# Fitting a nanobody to a deazaflavin-dependent oxidoreductase

A histidine on a helix, with a glutamate next to it, marks this site on the target, a nitroreductase family deazaflavin-dependent oxidoreductase from Pseudomonadota. The binder is a nanobody. All structures and binding changes described here come from computation, and none is an experimental observation.

Target sequence: MIFLLRSPLHGLWSDSLMLITFKGRKSGKNFTTPVRYIQTDGTVRCFTGSENQWWRNLRGGANVVLRIRGKDRPYKAVAIDTNPEEVKKWLAYYLELFPQDAAYHDIKLNKDKAPLEGDLERASHEAIAVVADLPGGSHGDDD

Starting nanobody: EVQLVESGGGVVQPGGSLRLSCVASRITLGSVKVAWYRQTPGNQRDWLATIVTNGGTYYADSVKGRFTVSRDNAKNTVYLQMNSLRPEDTALYYCRDLDSGYWGQGTLVTVSS

Backbone model:
């Protein structure tokens, strides 16, 4: 996945995938992981399960590089781990765009391809939203 | 070697109350998001309540107003106070450290007349 997103063939993969590169807390080394994202008003959001380790490097905010549509740009990213209602809102919007990812969050869809409410509620507590903004457009979460 | 241990389960009549405890070793529960779940045979674990690190609490609609999650940092313990218990609350109850993904072993609650 990663090498395909960095190659001349990156256009053969979904335009909805990005690479996020961040510095590891303990090692100081750069790590890169592919994730599906949504972007609204310049803000990039992606989701991961709380049991994955990588989001911890973004707790309290961190500088990251996002590779989106073949271009690397610096962002400031923060993991949202204290506001499940914010996670629920954006996860619901994400699943309207990418219902195929519902299974990743253990969410069943109804006949209209909408998340079952109980599954969405549960998933909003188990998922971490990563929110990234360009530097100089500071992102102020009040929580 | 994170260990979470639930306790306080038992048999209770409808309308009764129980308090469940989740005690941790090798992690500080006040520094992580903790949630309570329950499971009946053949079903997925259902989320019930979450306490986040800033003290905020959240509840599933099925238990809102009857269950209360709280934390005692001095005892490194998270509680689930369950009031007005109903037969449909019969289940195996689990706590989970949502930051690590680790589960406790579960404690059984049976609500029957």
């Amino acid at each position: 996945m990663i090498f395909l997103l960095r190659s001349p063939l990156h256009g053969l993969w979904s335009d909805s995938l990005m690479l996020i590169t961040f510095k590891g807390r303990k090692s100081g080394k750069n790590f890169t992981t592919p994730v599906r994202y949504i972007q609204t008003d310049g803000t990039v959001r992606c989701f991961t399960g709380s049991e994955n380790q990588w989001w911890r490097n973004l707790r309290g905010g961190a500088n990251v590089v996002l590779r989106i549509r073949g271009k690397d740009r610096p962002y400031k990213a923060v993991a949202i781990d204290t506001n499940p209602e914010e996670v629920k809102k954006w996860l619901a919007y994400y699943l309207e765009l990418f219902p195929q990812d519902a299974a990743y969050h253990d969410i069943k869809l109804n006949k209209d391809k909408a998340p079952l409410e109980g599954d969405l509620e549960r998933a909003s507590h188990e998922a971490i939203a990563v929110v990234a903004d360009l530097p100089g457009g500071s992102h102020g979460d009040d929580d | 070697e994170v260990q979470l241990v639930e306790s306080g389960g038992g048999v209770v009549q409808p309308g009764g109350s129980l308090r469940l405890s989740c005690v941790a070793s090798r992690i500080t529960l006040g520094s992580v998001k903790v949630a309570w779940y329950r499971q009946t045979p053949g079903n997925q674990r259902d989320w019930l309540a979450t306490i986040v690190t800033n003290g905020g609490t959240y509840y599933a609609d099925s238990v809102k107003g009857r269950f209360t999650v709280s934390r005692d940092n001095a005892k490194n313990t998270v509680y689930l106070q369950m009031n007005s218990l109903r037969p449909e609350d019969t289940a195996l109850y689990y706590c989970r450290d949502l930051d690590s993904g680790y589960w406790g072993q579960g404690t059984l609650v049976t609500v029957s007349s």

Residues are numbered sequentially along each chain, not by an antibody scheme. Mutations are always in the nanobody. Each candidate is built from the incumbent, the best design so far, and compared with it.

## R96N

In CDR3, Arg96 forms a salt bridge with the target's Glu126. What happens when a short, neutral asparagine takes its place?

Prediction: The candidate ranks far lower, and the starting design stays. The model cannot place it on the target with confidence. Asparagine lacks arginine's charge and reach, which may matter beside an acidic residue.

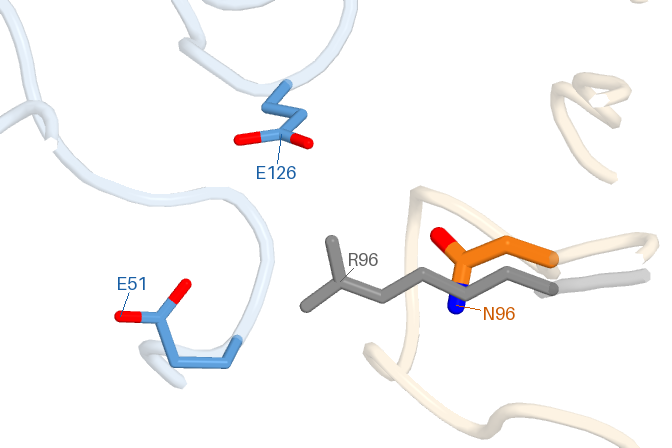
R96N beside target Glu51 and Glu126, with the old side chain in gray, the new one in orange and target residues in blue. In every panel, a dashed line is a polar contact in that particular model; the description keeps to bonds found in a majority of the models.

## L98I

Leu98, also in CDR3, rests against the target's His125 and hydrogen-bonds through its backbone to Ser50. Can its isomer, isoleucine, stand in?

Prediction: The mutation is computed to be unfavorable and is dropped. No reliable complex emerges. Isoleucine branches closer to the backbone, so shape is a plausible cause.

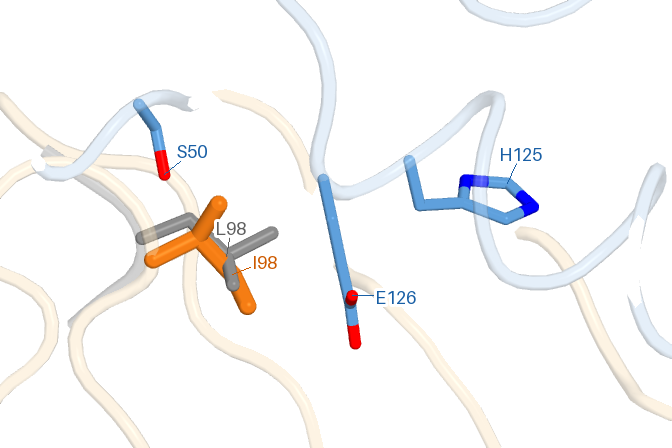
L98I with target Ser50, His125 and Glu126.

## Y58D + G101F

Tyr58 in CDR2 lies against the target's Pro84, Glu85 and His125, while Gly101 in CDR3 only grazes Glu51. How do an acid at 58 and a ring at 101 fare together?

Prediction: The pair ranks much worse and is discarded. Its placement is uncertain. Trading a ring for a negative charge near Glu85 could be costly, but the two mutations cannot be judged separately.

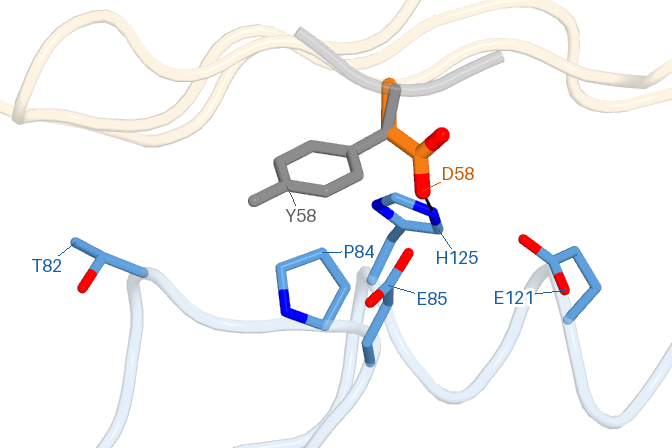
Y58D with target Thr82, Pro84, Glu85, Glu121 and His125.

## Y58Q

Here Tyr58 alone changes. Can neutral glutamine take over its contacts with the target's Pro84, Glu85 and His125?

Prediction: By the model, this candidate is far less likely to bind, so Tyr58 stays. Again there is no dependable pose. Because no charge is introduced, the likely problem is the loss of the flat ring against proline and histidine.

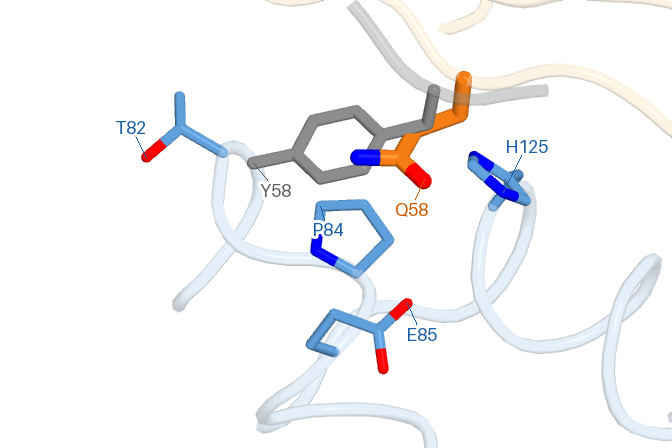
Y58Q with target Thr82, Pro84, Glu85 and His125.

## V52Y

Val52 in CDR2 touches only the target's Thr82. What does the much larger tyrosine do here?

Prediction: The candidate ranks far higher and becomes the incumbent. Tyr52 contacts Asp81, Thr82, Pro84 and His125. It also hydrogen-bonds to His125, while the nanobody's Thr50 stops doing so. The ring probably fills space between a target loop and the histidine that valine leaves open.

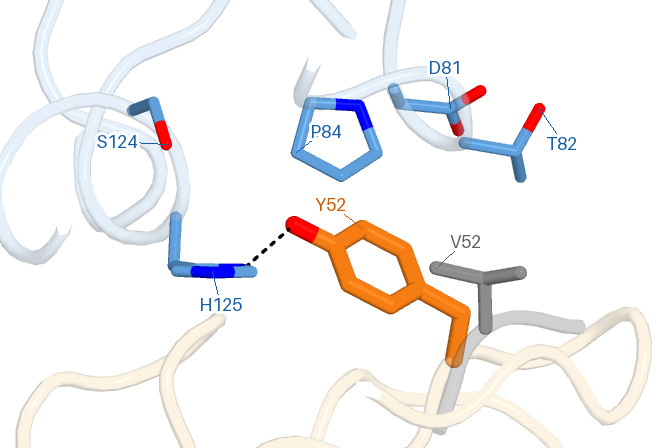
V52Y with target Asp81, Thr82, Pro84, Ser124 and His125.

## L98F

Leu98 still leans on the target's His125, with its backbone bonded to Ser50. How does a phenylalanine ring suit this spot?

Prediction: It ranks worse, and leucine stays. Phe98 lies against Ser50 and Glu126 but loses both original interactions. The nanobody's Thr50 also comes off His125, and its Arg96 loses the salt bridge to Glu126. The ring seems to unsettle its neighbors.

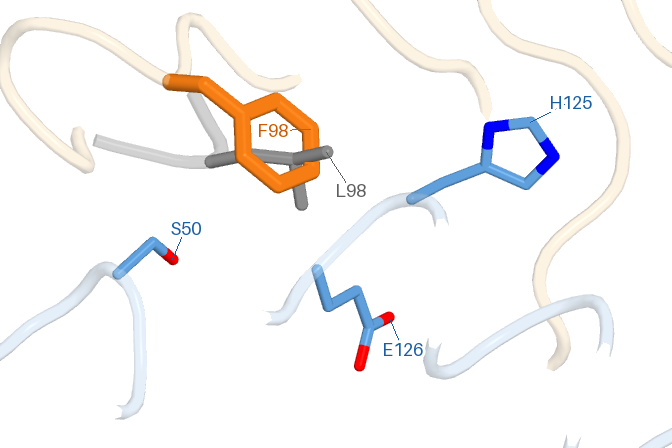
L98F with target Ser50, His125 and Glu126.

## L98Y

Tyrosine offers a ring with a hydroxyl. What follows when it replaces Leu98 next to the target's Ser50 and His125?

Prediction: The model rates the mutation as damaging, and it is set aside. Tyr98 touches His125 and Glu126, but the backbone bond to Ser50 goes, as does the packing of the nanobody's Thr50 on His125. Touching the histidine is apparently not enough if the surrounding fit suffers.

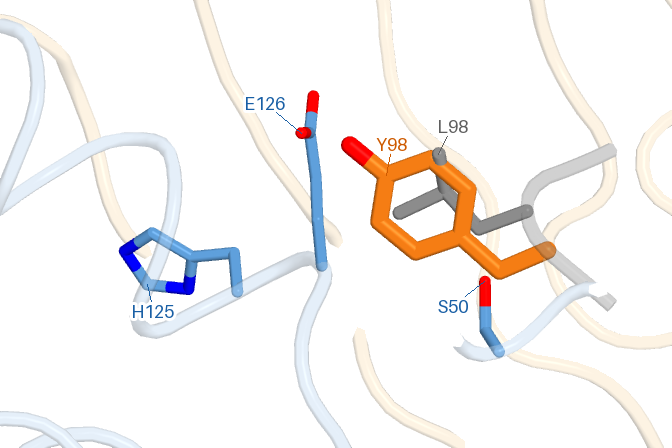
L98Y with target Ser50, His125 and Glu126.

## G101S

Gly101 makes only glancing contact with the target's Glu51. Does a small polar side chain make a difference?

Prediction: The candidate ranks better, and Ser101 is carried forward. Serine also just brushes Glu51, so its own contacts do not explain the gain. It may steady CDR3, since serine allows fewer backbone shapes than glycine.

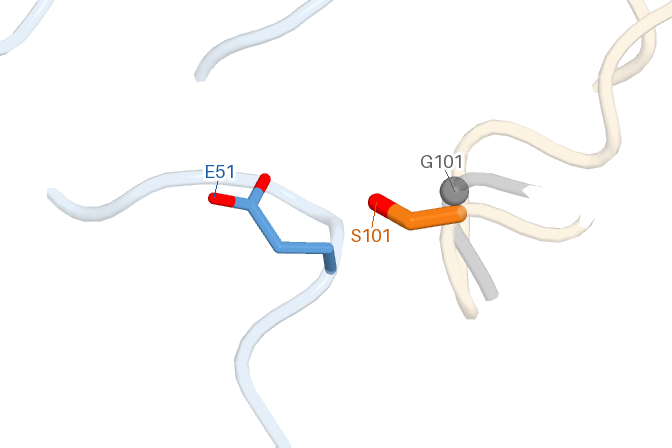
G101S with target Glu51.

## Y59D + L98I

Tyr59 in CDR2 has no lasting contact with the target. Leu98 now has backbone hydrogen bonds to the target's Ser50 and Glu51 and still touches His125. What comes of changing both?

Prediction: The combination ranks lower and is not kept. Asp59 sits just within reach of Glu121, another acid, while Ile98 retains only the Ser50 bond. Either could contribute, though isoleucine has already been unfavorable on its own.

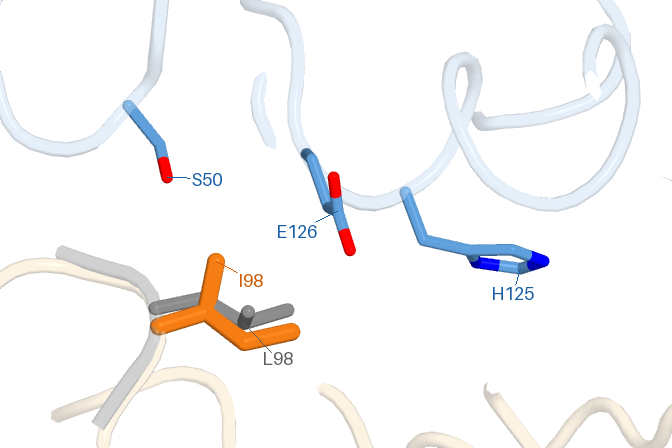
L98I with target Ser50, His125 and Glu126.

## N54S

Asn54 in CDR2 rests on the target's Thr82. What is the effect of shortening it to serine?

Prediction: The change is computed to be unfavorable, so Asn54 remains. Ser54 makes no consistent target contact, and the nanobody's Tyr52 loses touch with Asp81. Asparagine's extra length may help seat CDR2 against this loop.

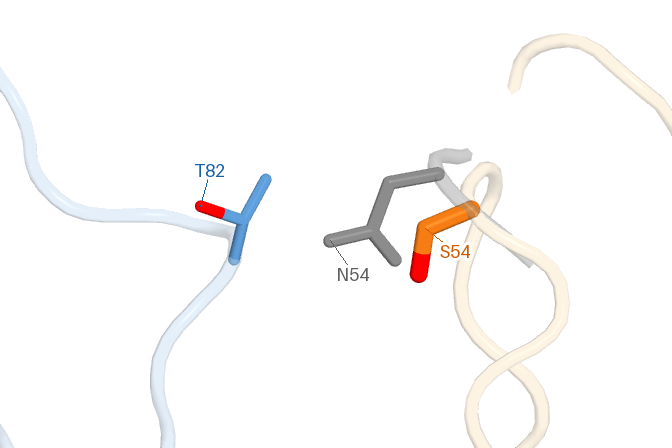
N54S with target Thr82.

## Y52E + L98I

Tyr52 spans the target's Asp81, Thr82, Pro84 and His125, hydrogen-bonding to the last. Leu98 contacts Ser50, Glu51 and His125. Can glutamate and isoleucine do these jobs?

Prediction: This candidate ranks far worse and is dropped. The model finds no convincing way to dock it. Glutamate removes a ring and could repel Asp81, but its share of the loss cannot be separated from isoleucine's.

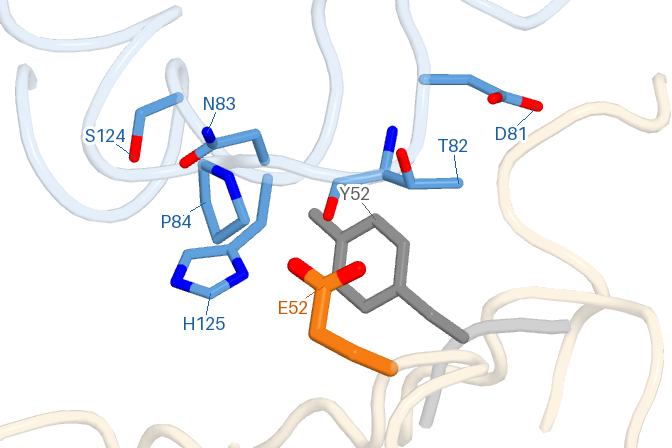
Y52E with target Asp81, Thr82, Asn83, Pro84, Ser124 and His125.

## T50R + Y58N

In CDR2, Thr50 and Tyr58 both press on the target's His125, and Tyr58 also covers Pro84. How does a long cation at 50 combine with a small amide at 58?

Prediction: Binding is modelled as far less likely, and the incumbent stands. No trustworthy pose is found. Arginine may crowd the histidine, although losing the ring at 58 could be enough, as Y58Q suggests.

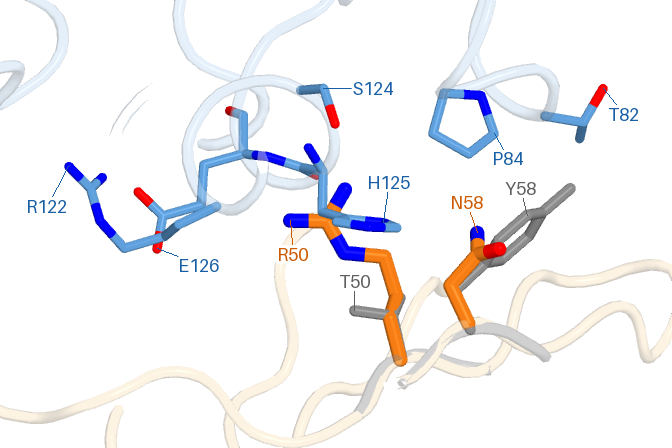
T50R + Y58N laid onto the earlier design's pose, with target Thr82, Pro84, Arg122, Ser124, His125 and Glu126.

## Y52L

Leucine is hydrophobic but not aromatic. Can it replace Tyr52 against the target's Asp81, Thr82, Pro84 and His125?

Prediction: The mutation is computed to be highly damaging, and Tyr52 stays. Leu52 reaches only Pro84, and the nanobody's Asn54 slips off Thr82. Like valine, leucine seems to lack the length and flat surface needed to span this patch.

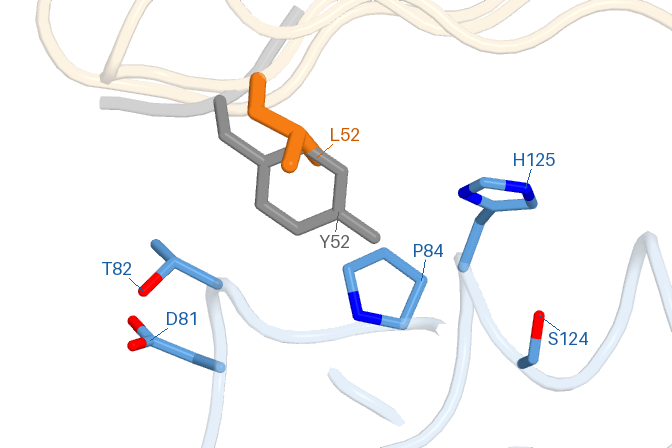
Y52L with target Asp81, Thr82, Pro84, Ser124 and His125.

## D99Y

Asp99 in CDR3 touches the target's Trp55 and makes a backbone hydrogen bond to Arg56. In the starting design it also paired with Arg59 and lay near the like-charged Asp81. What does tyrosine do among these mixed charges?

Prediction: The candidate ranks higher and takes over as incumbent. Tyr99 keeps the Arg56 bond, lies against Ser50 and Trp55, and hydrogen-bonds to Arg59 and Asp81, although the nanobody's Asn54 leaves Thr82. A neutral hydroxyl can partner either charge, which probably suits this spot better than an acid does.

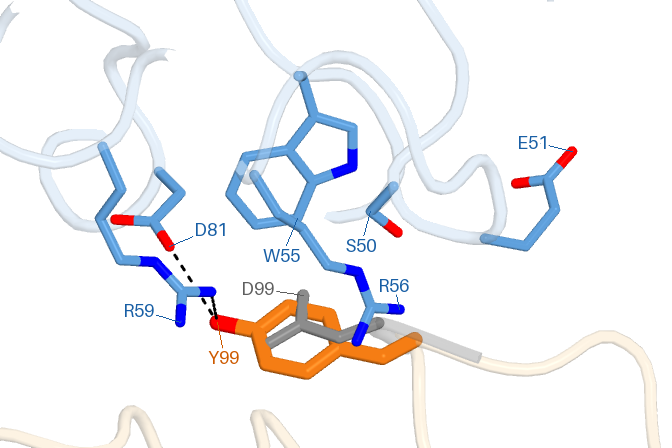
D99Y with target Ser50, Glu51, Trp55, Arg56, Arg59 and Asp81.

## L98P

Leu98 bonds through its backbone to the target's Ser50 and Glu51, and its side chain meets His125. What happens with rigid proline here?

Prediction: The ranking falls sharply, so leucine is retained. Pro98 keeps only the Ser50 bond. The nanobody's Tyr99 gains contact with Ile128 but loses its bond to Asp81, and Thr50 no longer packs on His125. Proline has no backbone NH and restricts the chain, which may distort CDR3.

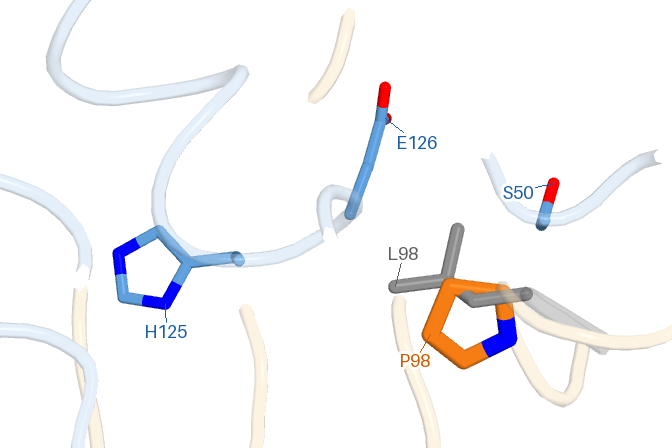
L98P with target Ser50, His125 and Glu126.

## L98F alongside Tyr99 and Ser101

Leu98 has the same target partners, Ser50, Glu51 and His125, but CDR3 has changed since phenylalanine was tried. How does the ring fare in this setting?

Prediction: It ranks much worse and is not adopted. Phe98 again settles on Ser50 and Glu126, without the backbone bonds or the His125 contact, and the nanobody's Thr50 again leaves His125. The repeated pattern suggests a poor fit for the ring in either background.

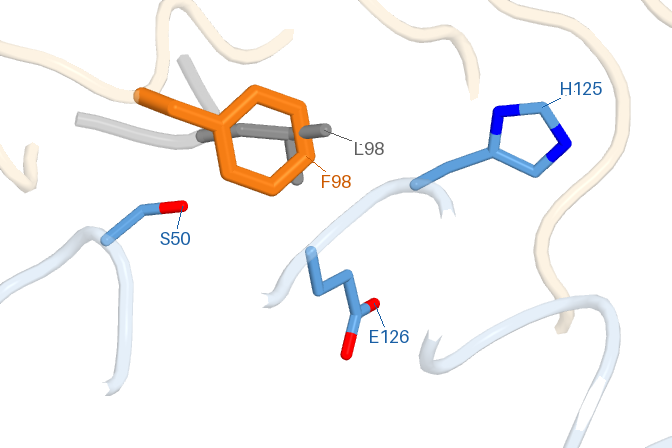
L98F with target Ser50, His125 and Glu126.

## Y52F + Y59I

Tyr52 contacts the target's Asp81, Thr82 and Pro84 and hydrogen-bonds to His125, while Tyr59 now skims Glu121. What results from removing one hydroxyl and making the other tyrosine aliphatic?

Prediction: The pair is computed to be advantageous and becomes the incumbent. Phe52 covers Thr82, Pro84 and His125, while Ile59 has no persistent target contact. The nanobody's Thr50 regains its hydrogen bond to His125, and its Lys33 gains one to Ser50. Leu98 loses its Ser50 bond but adds contact with Glu126. The hydroxyl at 52 looks dispensable, though neither mutation can be credited alone.

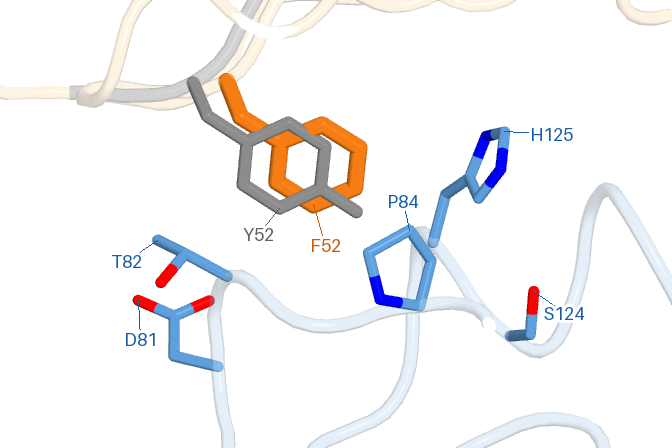
Y52F with target Asp81, Thr82, Pro84, Ser124 and His125.

## Y99F

Tyr99 lies against the target's Ser50, Trp55 and Asp81, with a hydrogen bond to Asp81 and a backbone bond to Arg56. Does its hydroxyl matter?

Prediction: Phenylalanine ranks lower, and Tyr99 stays. Phe99 keeps the Ser50, Trp55 and Arg56 interactions but loses Asp81. The nanobody's Lys33 also loses its salt bridge to Asp81, while Phe52 gains contact there. The hydroxyl probably helps organize the polar groups around this aspartate.

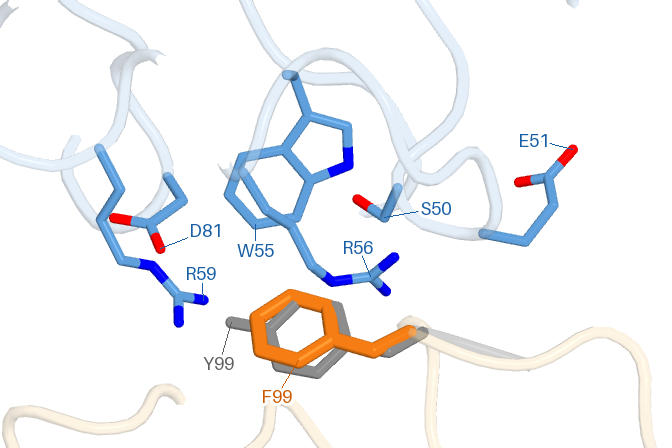
Y99F with target Ser50, Glu51, Trp55, Arg56, Arg59 and Asp81.

## The best design and what the target wants

The best design carries V52F + Y59I + D99Y + G101S. It ranks far higher than the start, and its interface is predicted with confidence.

Final nanobody: EVQLVESGGGVVQPGGSLRLSCVASRITLGSVKVAWYRQTPGNQRDWLATIFTNGGTYIADSVKGRFTVSRDNAKNTVYLQMNSLRPEDTALYYCRDLYSSYWGQGTLVTVSS

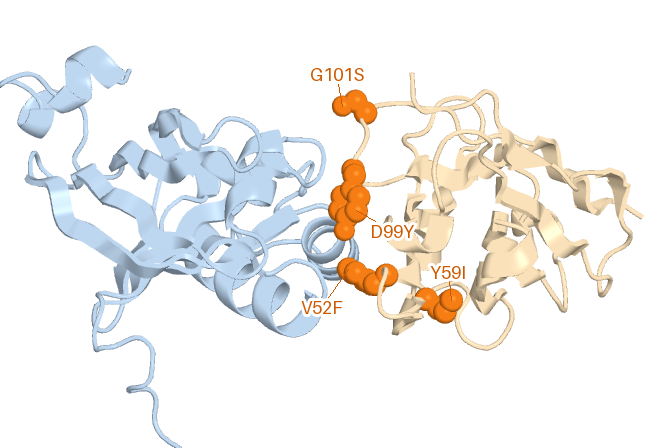
The final complex, with the target in pale blue, the nanobody in pale orange and the side chains that differ from the start as orange spheres.

The predictions favor a binder that closely surrounds the target's His125. The nanobody's Trp47, Thr50, Phe52, Tyr58 and Leu98 all pack against it, Thr50 hydrogen-bonds to it, and Lys33 bonds to its backbone. Framework Trp47 extends the contact to Glu121 and Arg122, and Tyr37 bonds to Glu126. Lys33, Tyr37 and Trp47 were never varied, so only their modelled contacts support them.

Near the target's Thr82 and Pro84, the model favors aromatic rings: phenylalanine or tyrosine at nanobody position 52, and tyrosine at 58. At 99 it prefers tyrosine, with a ring for Trp55 and a hydroxyl for Asp81. At 98 it prefers leucine to every alternative tried. Serine outranks glycine at 101, asparagine outranks serine at 54, and arginine far outranks asparagine at 96, although none of the three is a prominent contact in the final complex.

The predictions argue against aliphatic side chains at 52, giving up the ring at 58, removing the hydroxyl at 99, and placing isoleucine, proline or an aromatic ring at 98. Added acids near the target's Asp81, Glu85 and Glu121 also appear only in lower-ranking candidates, though always alongside a second mutation.